Biochemist: The target is the PDZ domain of pro-interleukin-16 from Macaca mulatta.

Target sequence: HVTILHKEEGAGLGFSLAGGADLENKVITVHKVFPNGLASQEGTIQKGNEVLSINGKSLKGTTHNDALAILRQAREPRQAVIVTRK

Starting minibinder: GPVVEMEAEVDDDRAIEKVARRIRRALNRGRAVRLRFDNKKTGKIRTITITAKFEDEGKMLTLSFVDENGKKYTVAFDASDENIDELLESTLAQ

Modelled complex:
């Protein structure tokens, strides 16, 4: 599933990530969709979805800190392209 | 940073929200929180240690939760008081 969020530069995406290759929970998933954030307003991304990529950067096999860096970098562009699966 | 010891007893969502804001304020000051939490709605008594790492000039946040058995859960998100409060409230409500 592909989600495109249109946003101002520097704006957060409105969801949290759990997991990482260095953690017991290896799979990177959506933990919380913040109720007043962009992801909630768009409506596709749900808690428990696996996050496969953000802006063409794969999250498969990434450490938690590398996944955090990818999420952080997604703040800068005027759009974020997120690929997920249930 | 030093650990803030907190004890709380809650019986509704408003009380949970107040506890969450106390935790957030401590985390924003660079303090870890060790919480002994009696949730009357669920009937559960839990002890959790909450730590925060702010990154990128405070724009990003990792929260770690450690329960009384040492089980650790870690989440990353865009830092804001609202996001911190929402995540803490949902955690405490479980």
């Amino acid at each position: 599933h592909v989600t495109i969020l249109h946003k101002e530069e520097g704006a957060g995406l409105g969801f949290s990530l759990a997991g990482g290759a260095d953690l017991e929970n290896k799979v990177i998933t959506v933990h919380k969709v913040f109720p007043n954030g962009l992801a909630s307003q768009e409506g596709t991304i749900q808690k428990g979805n696996e996050v496969l990529s953000i802006n063409g950067k794969s999250l498969k096999g990434t450490t938690h800190n590398d996944a955090l860096a990818i999420l952080r970098q997604a703040r800068e562009p005027r759009q974020a392209v997120i690929v997920t699966r249930k | 940073g030093p650990v803030v010891e907190m004890e709380a007893e809650v019986d509704d969502d408003r009380a949970i929200e107040k506890v969450a804001r106390r935790i957030r304020r401590a985390l924003n000051r660079g303090r870890a929180v060790r919480l002994r939490f009696d949730n009357k709605k669920t009937g559960k008594i839990r002890t959790i240690t909450i730590t925060a790492k702010f990154e990128d000039e405070g724009k990003m946040l990792t929260l770690s939760f450690v329960d009384e058995n040492g089980k650790k859960y870690t989440v990353a998100f865009d830092a804001s008081d609202e996001n911190i409060d929402e995540l803490l409230e949902s955690t405490l409500a479980q």

Structural biologist: All the structures and effects we discuss come from computation, with nothing measured experimentally.

Biochemist: What does T74→K do to the binder?

Structural biologist: T74, on strand 5, rests against the target's L23 and H64. With lysine, predicted affinity rises sharply, and this mutant becomes the baseline. K74 keeps the same neighbours, while binder E86 gains a salt bridge to target K32. That may help, but the local contacts don't explain the gain.

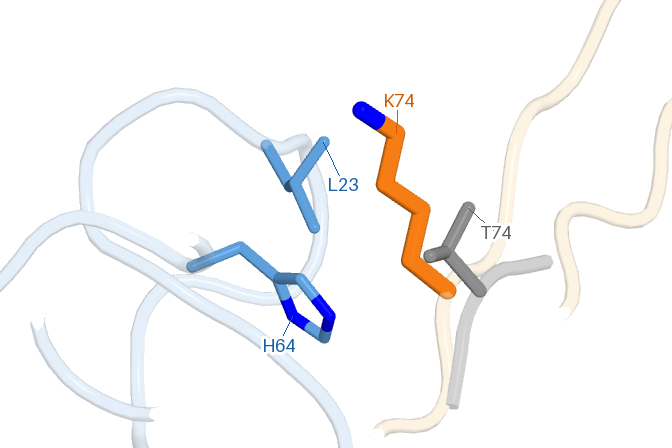
T74→K, with the old side chain in gray, the new one in orange, and target residues L23 and H64 in blue. Only one of the repeated predictions is pictured each time, with dashes for its possible hydrogen bonds; the description keeps to bonds found in a majority of the models.

Biochemist: And K74→L, beside the same target residues, L23 and H64?

Structural biologist: The modelled interface is essentially unchanged, so lysine stays. Leucine touches both residues too, which suggests the positive charge is dispensable.

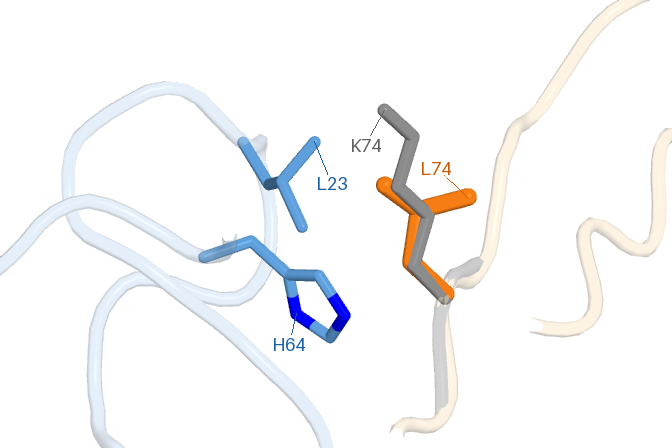
K74→L beside target L23 and H64.

Biochemist: What about trimming that side chain with K74→A?

Structural biologist: Predicted affinity holds steady, and we keep K74. Alanine loses target L23, retains H64 and forms a backbone hydrogen bond with G19, while binder T62 hydrogen-bonds to H64. Since lysine, leucine and alanine fare alike, the earlier gain probably reflects removing threonine.

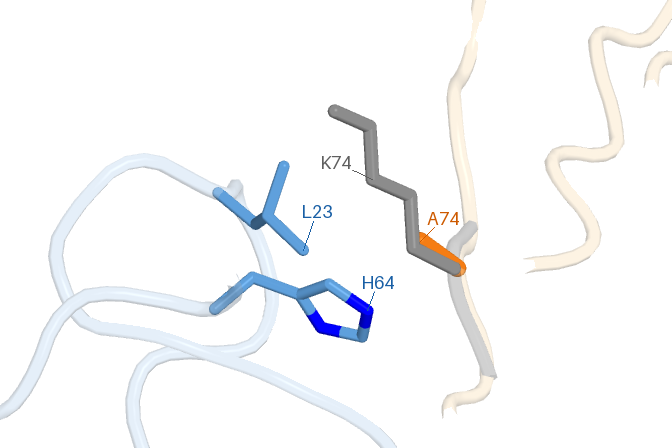
K74→A with target L23 and H64.

Biochemist: How does the neighbouring Y73→L fare?

Structural biologist: Y73 lies against target A18 and H31 and hydrogen-bonds to the histidine. The substitution is predicted to stabilize the complex, and it joins K74 in the baseline. Leucine only grazes those residues, but binder T62 now contacts and hydrogen-bonds to target H64. Perhaps removing the bulky ring lets the sheet settle better.

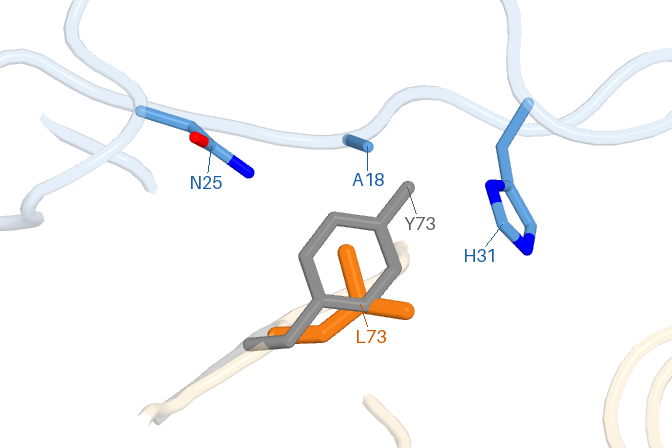
Y73→L near target A18, N25 and H31.

Biochemist: What happens in the binder's helix 2 with N83→R?

Structural biologist: N83 sits against F34 in a target loop. Predicted affinity falls, so asparagine stays. Arginine still reaches F34, but a long, charged side chain may suit that aromatic surface less than a compact, neutral amide.

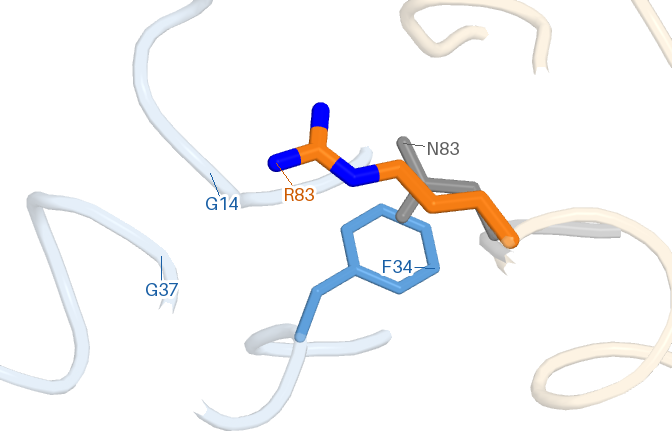
N83→R with target G14, F34 and G37.

Biochemist: And E82→H, one residue earlier?

Structural biologist: E82 hydrogen-bonds to target N36. The modelled interface neither improves nor deteriorates appreciably, and the baseline stands. Histidine gives up that bond and just brushes target P35, while binder L87 picks up target K32. The N36 bond therefore looks optional.

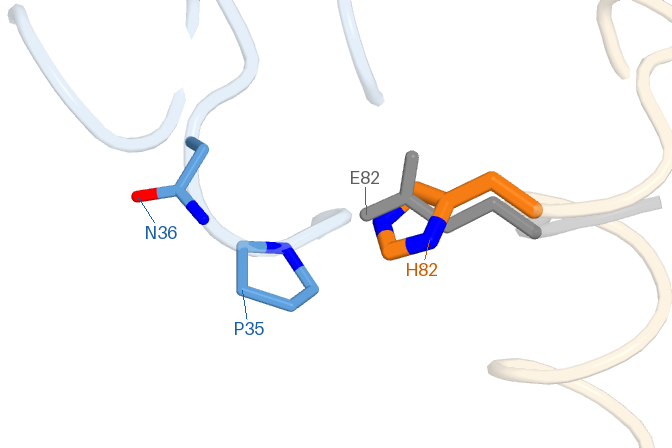
E82→H beside target P35 and N36.

Biochemist: What does D78→Y do on strand 5?

Structural biologist: D78 forms a salt bridge with R75 on the target's helix. Tyrosine is predicted to destabilize the complex and isn't kept. Its ring lies against target G12 and R75, and binder D56 takes over pairing with R75. That rearrangement apparently can't replace a small acidic residue at 78.

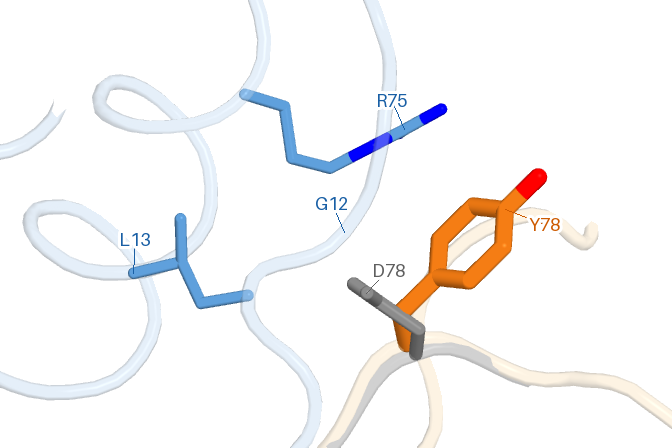
D78→Y among target G12, L13 and R75.

Biochemist: How about K71→G, earlier on that strand?

Structural biologist: K71 has no persistent contact with the target. Predicted affinity stays about level, so the baseline is unchanged. Glycine makes no lasting contact either, consistent with a position that contributes little to the interface.

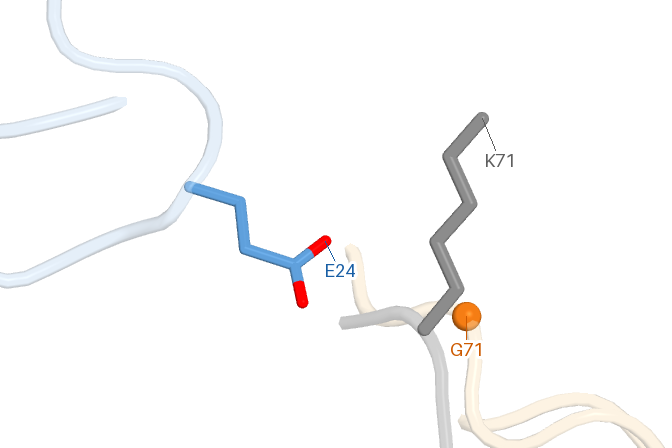
K71→G with target E24.

Biochemist: What if position 83 turns acidic, with N83→D?

Structural biologist: This replaces the amide lying on target F34. The modelled interface deteriorates badly, and the mutant is set aside. Aspartate still touches F34, but binder E86 loses that ring, and binder T62 loses its bond to target H64. With the shape so similar, charge is the likely cause, perhaps through repulsion from the binder's E82 and E86.

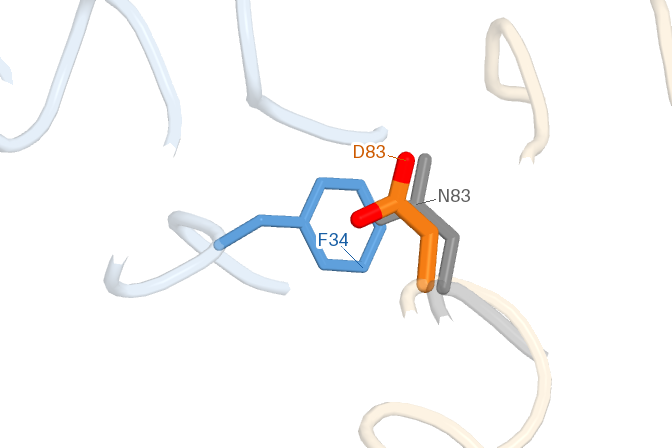
N83→D next to target F34.

Biochemist: And D78→I?

Structural biologist: That removes the aspartate paired with target R75. Predicted affinity falls steeply, so D78 stays. The binder can't be placed reliably, leaving its new contacts unknown. Both tyrosine and isoleucine lack the negative charge, which points to the salt bridge as important.

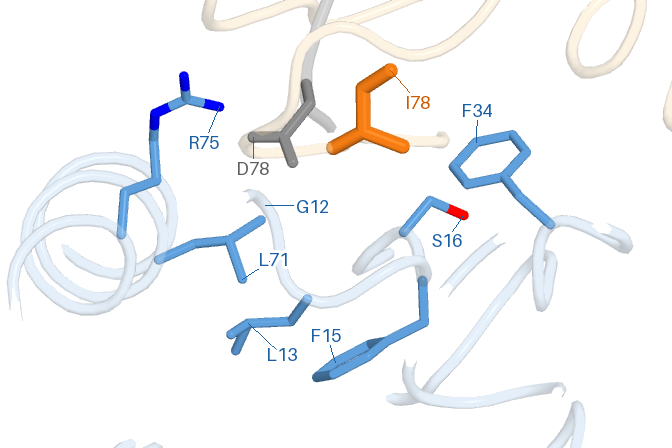
D78→I laid onto the earlier design's pose, with target residues including G12, L13 and R75.

Biochemist: What about a hydrophobic substitution, N83→L?

Structural biologist: Again, the asparagine's partner is target F34. Leucine is predicted to destabilize the complex severely and is dropped. No trustworthy arrangement emerges, so contacts can't explain it. Leucine ordinarily suits an aromatic neighbour, but with arginine and aspartate also losing, this site seems to prefer something small, polar and neutral.

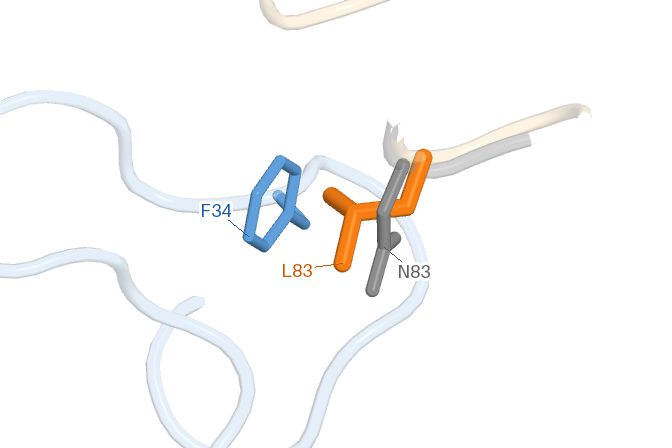
N83→L superimposed on the earlier design's pose, beside target F34.

Biochemist: How does the pair A76→E/E82→R behave?

Structural biologist: A76, on strand 5, shares a backbone hydrogen bond with target L17 and touches L68, while E82 bonds to target N36. Predicted affinity falls a long way, and neither substitution is kept. The binding geometry becomes uncertain. Glutamate may force bulk and charge into a tight, hydrophobic spot, though its effect can't be separated from the arginine's.

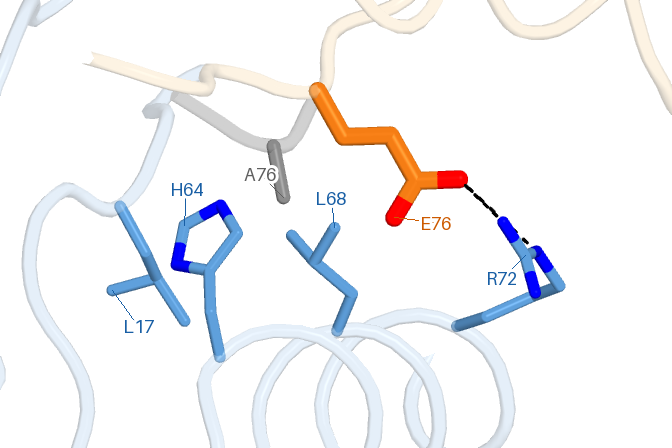
A76→E with target L17, H64, L68 and R72.

Biochemist: What does D56→Q do?

Structural biologist: D56 sits in a binder loop against target R72. The modelled interface deteriorates greatly, so aspartate remains. There is no dependable placement to inspect, but I suspect the negative charge matters near the target's R72 and R75, even without a salt bridge of its own in the baseline.

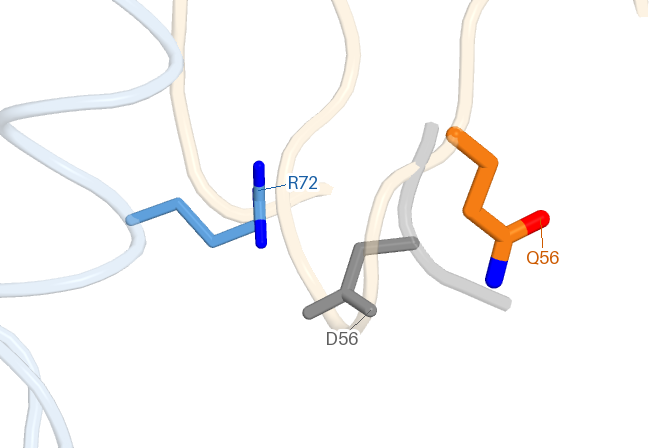
D56→Q overlaid on the earlier design's pose, near target R72.

Biochemist: And D56→K/L73→R together?

Structural biologist: D56 contacts target R72, and L73 skims target A18 and H31. The pair is predicted to destabilize the complex strongly, and the baseline stands. How this mutant would sit is unclear. Lysine could repel R72, in keeping with the glutamine result, but the arginine may also contribute.

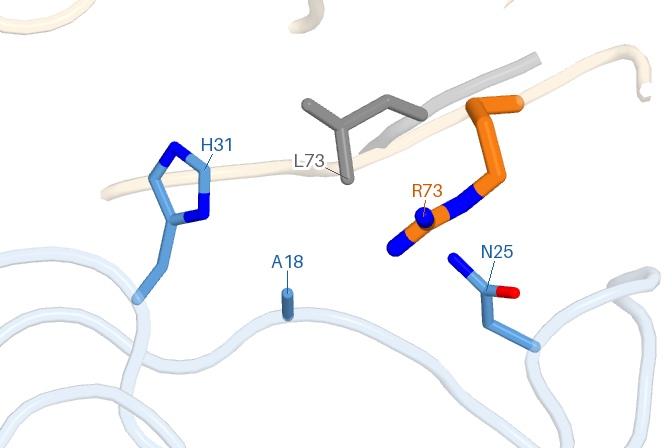
L73→R laid onto the earlier design's pose, with target A18, N25 and H31.

Biochemist: What comes of F77→L/E82→S?

Structural biologist: F77, on strand 5, nestles against target S16 and F34, and E82 bonds to target N36. Predicted affinity falls sharply, so both are discarded. Leucine keeps the ring's partners, while serine only grazes F34. Binder D81 gains hydrogen bonds to the target backbone at L13 and G14, but binder N83 loses F34 and T62 loses target H64. Since position 82 tolerates histidine, I suspect the missing aromatic ring, though no mutant isolates it.

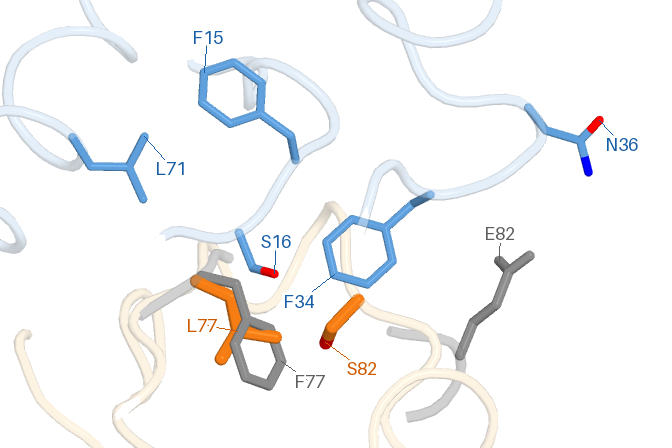
F77→L/E82→S with target F15, S16, F34, N36 and L71.

Biochemist: How about L87→R, further along helix 2?

Structural biologist: L87 lies against target H31 and F34. With arginine, the modelled interface deteriorates drastically, and leucine stays. The prediction settles on no convincing arrangement. Plausibly, a charged group is a poor replacement for the hydrophobic cover over F34.

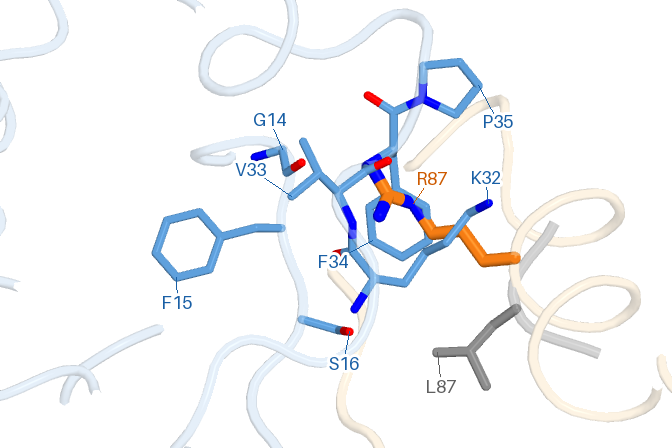
L87→R superimposed on the earlier design's pose, with target residues including S16, K32 and F34.

Biochemist: What about the serines of A76→S/E82→S?

Structural biologist: A76 meets the target's L17 backbone and L68, and E82 its N36. This mutant is predicted to destabilize the complex and isn't carried forward. S76 keeps alanine's contacts and hydrogen-bonds to target H64, while S82 touches target F34. However, binder T62 loses H64 and binder N83 loses F34. The new contacts may simply displace better ones, and neither serine can be blamed alone.

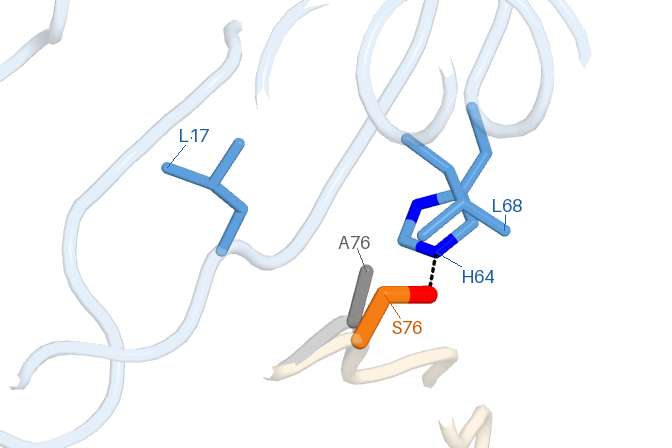
A76→S beside target L17, H64 and L68.

Biochemist: And F37→V/L61→A?

Structural biologist: F37, on binder strand 2, has no lasting target contact, and L61, on strand 4, only brushes target L68. Predicted affinity rises, and both substitutions enter the baseline. V37 still makes no regular contact, and A61 just skims L68. Elsewhere, binder D78 gains target G12, L87 shifts from target H31 to K32, and S90 hydrogen-bonds to K32, while T62 lets go of target H64. Smaller side chains may let the binder's fold adjust, though neither substitution can take sole credit.

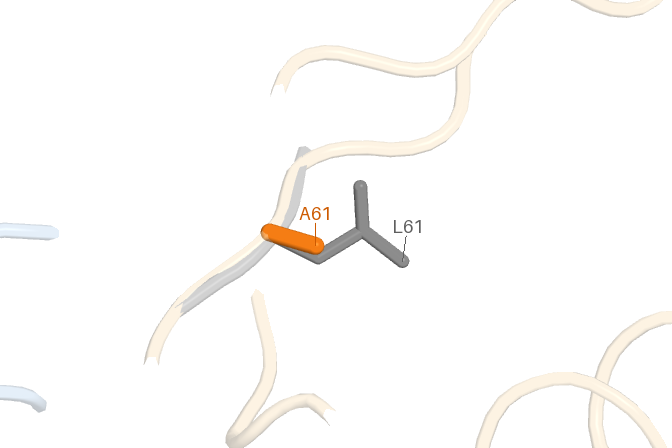
L61→A, with no target residue close enough to be drawn.

Biochemist: Which design comes out best overall?

Structural biologist: The one carrying F37→V/L61→A/Y73→L/T74→K. Its interface is confidently modelled, and its predicted affinity is far above the starting design's.

Its sequence is: GPVVEMEAEVDDDRAIEKVARRIRRALNRGRAVRLRVDNKKTGKIRTITITAKFEDEGKMATLSFVDENGKKLKVAFDASDENIDELLESTLAQ

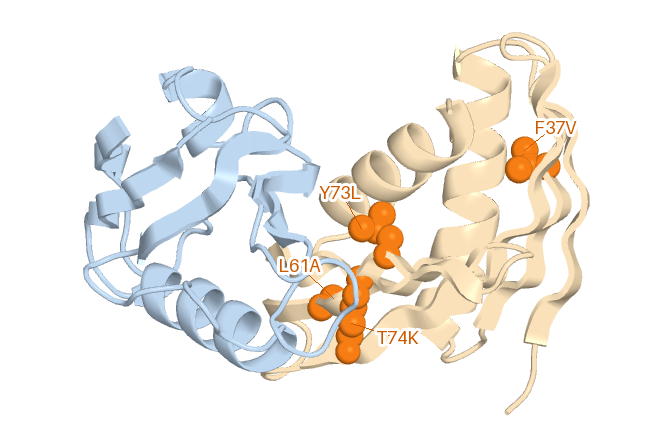
The whole final complex, with the target in pale blue, the binder in pale orange and the side chains that differ from the start as orange spheres.

Biochemist: So what does this target want from a binder?

Structural biologist: The predictions favor a strand that pairs with the backbone of target L17, with a small alanine at binder position 76 and probably an aromatic ring at 77, though the evidence for both comes from paired substitutions. Binder M60 lies against target L68, L71 and R72, and binder V75 against target H31, but neither is varied here.

They also favor aspartates at binder positions 56 and 78, facing the target's R72 and R75. Around target F34, the binder does best with a neutral asparagine at 83 and a hydrophobic leucine at 87, while its E86 and S90 engage target K32. Leucine is preferred to tyrosine at 73, and smaller residues help at 37 and 61 in combination. Position 74 accepts lysine, leucine or alanine, 71 tolerates glycine and 82 tolerates histidine.

The predictions argue against threonine at 74, removing the acid at 56 or 78, placing charge at 83 or 87, and assuming that leucine will suit 83 just because its neighbour is aromatic.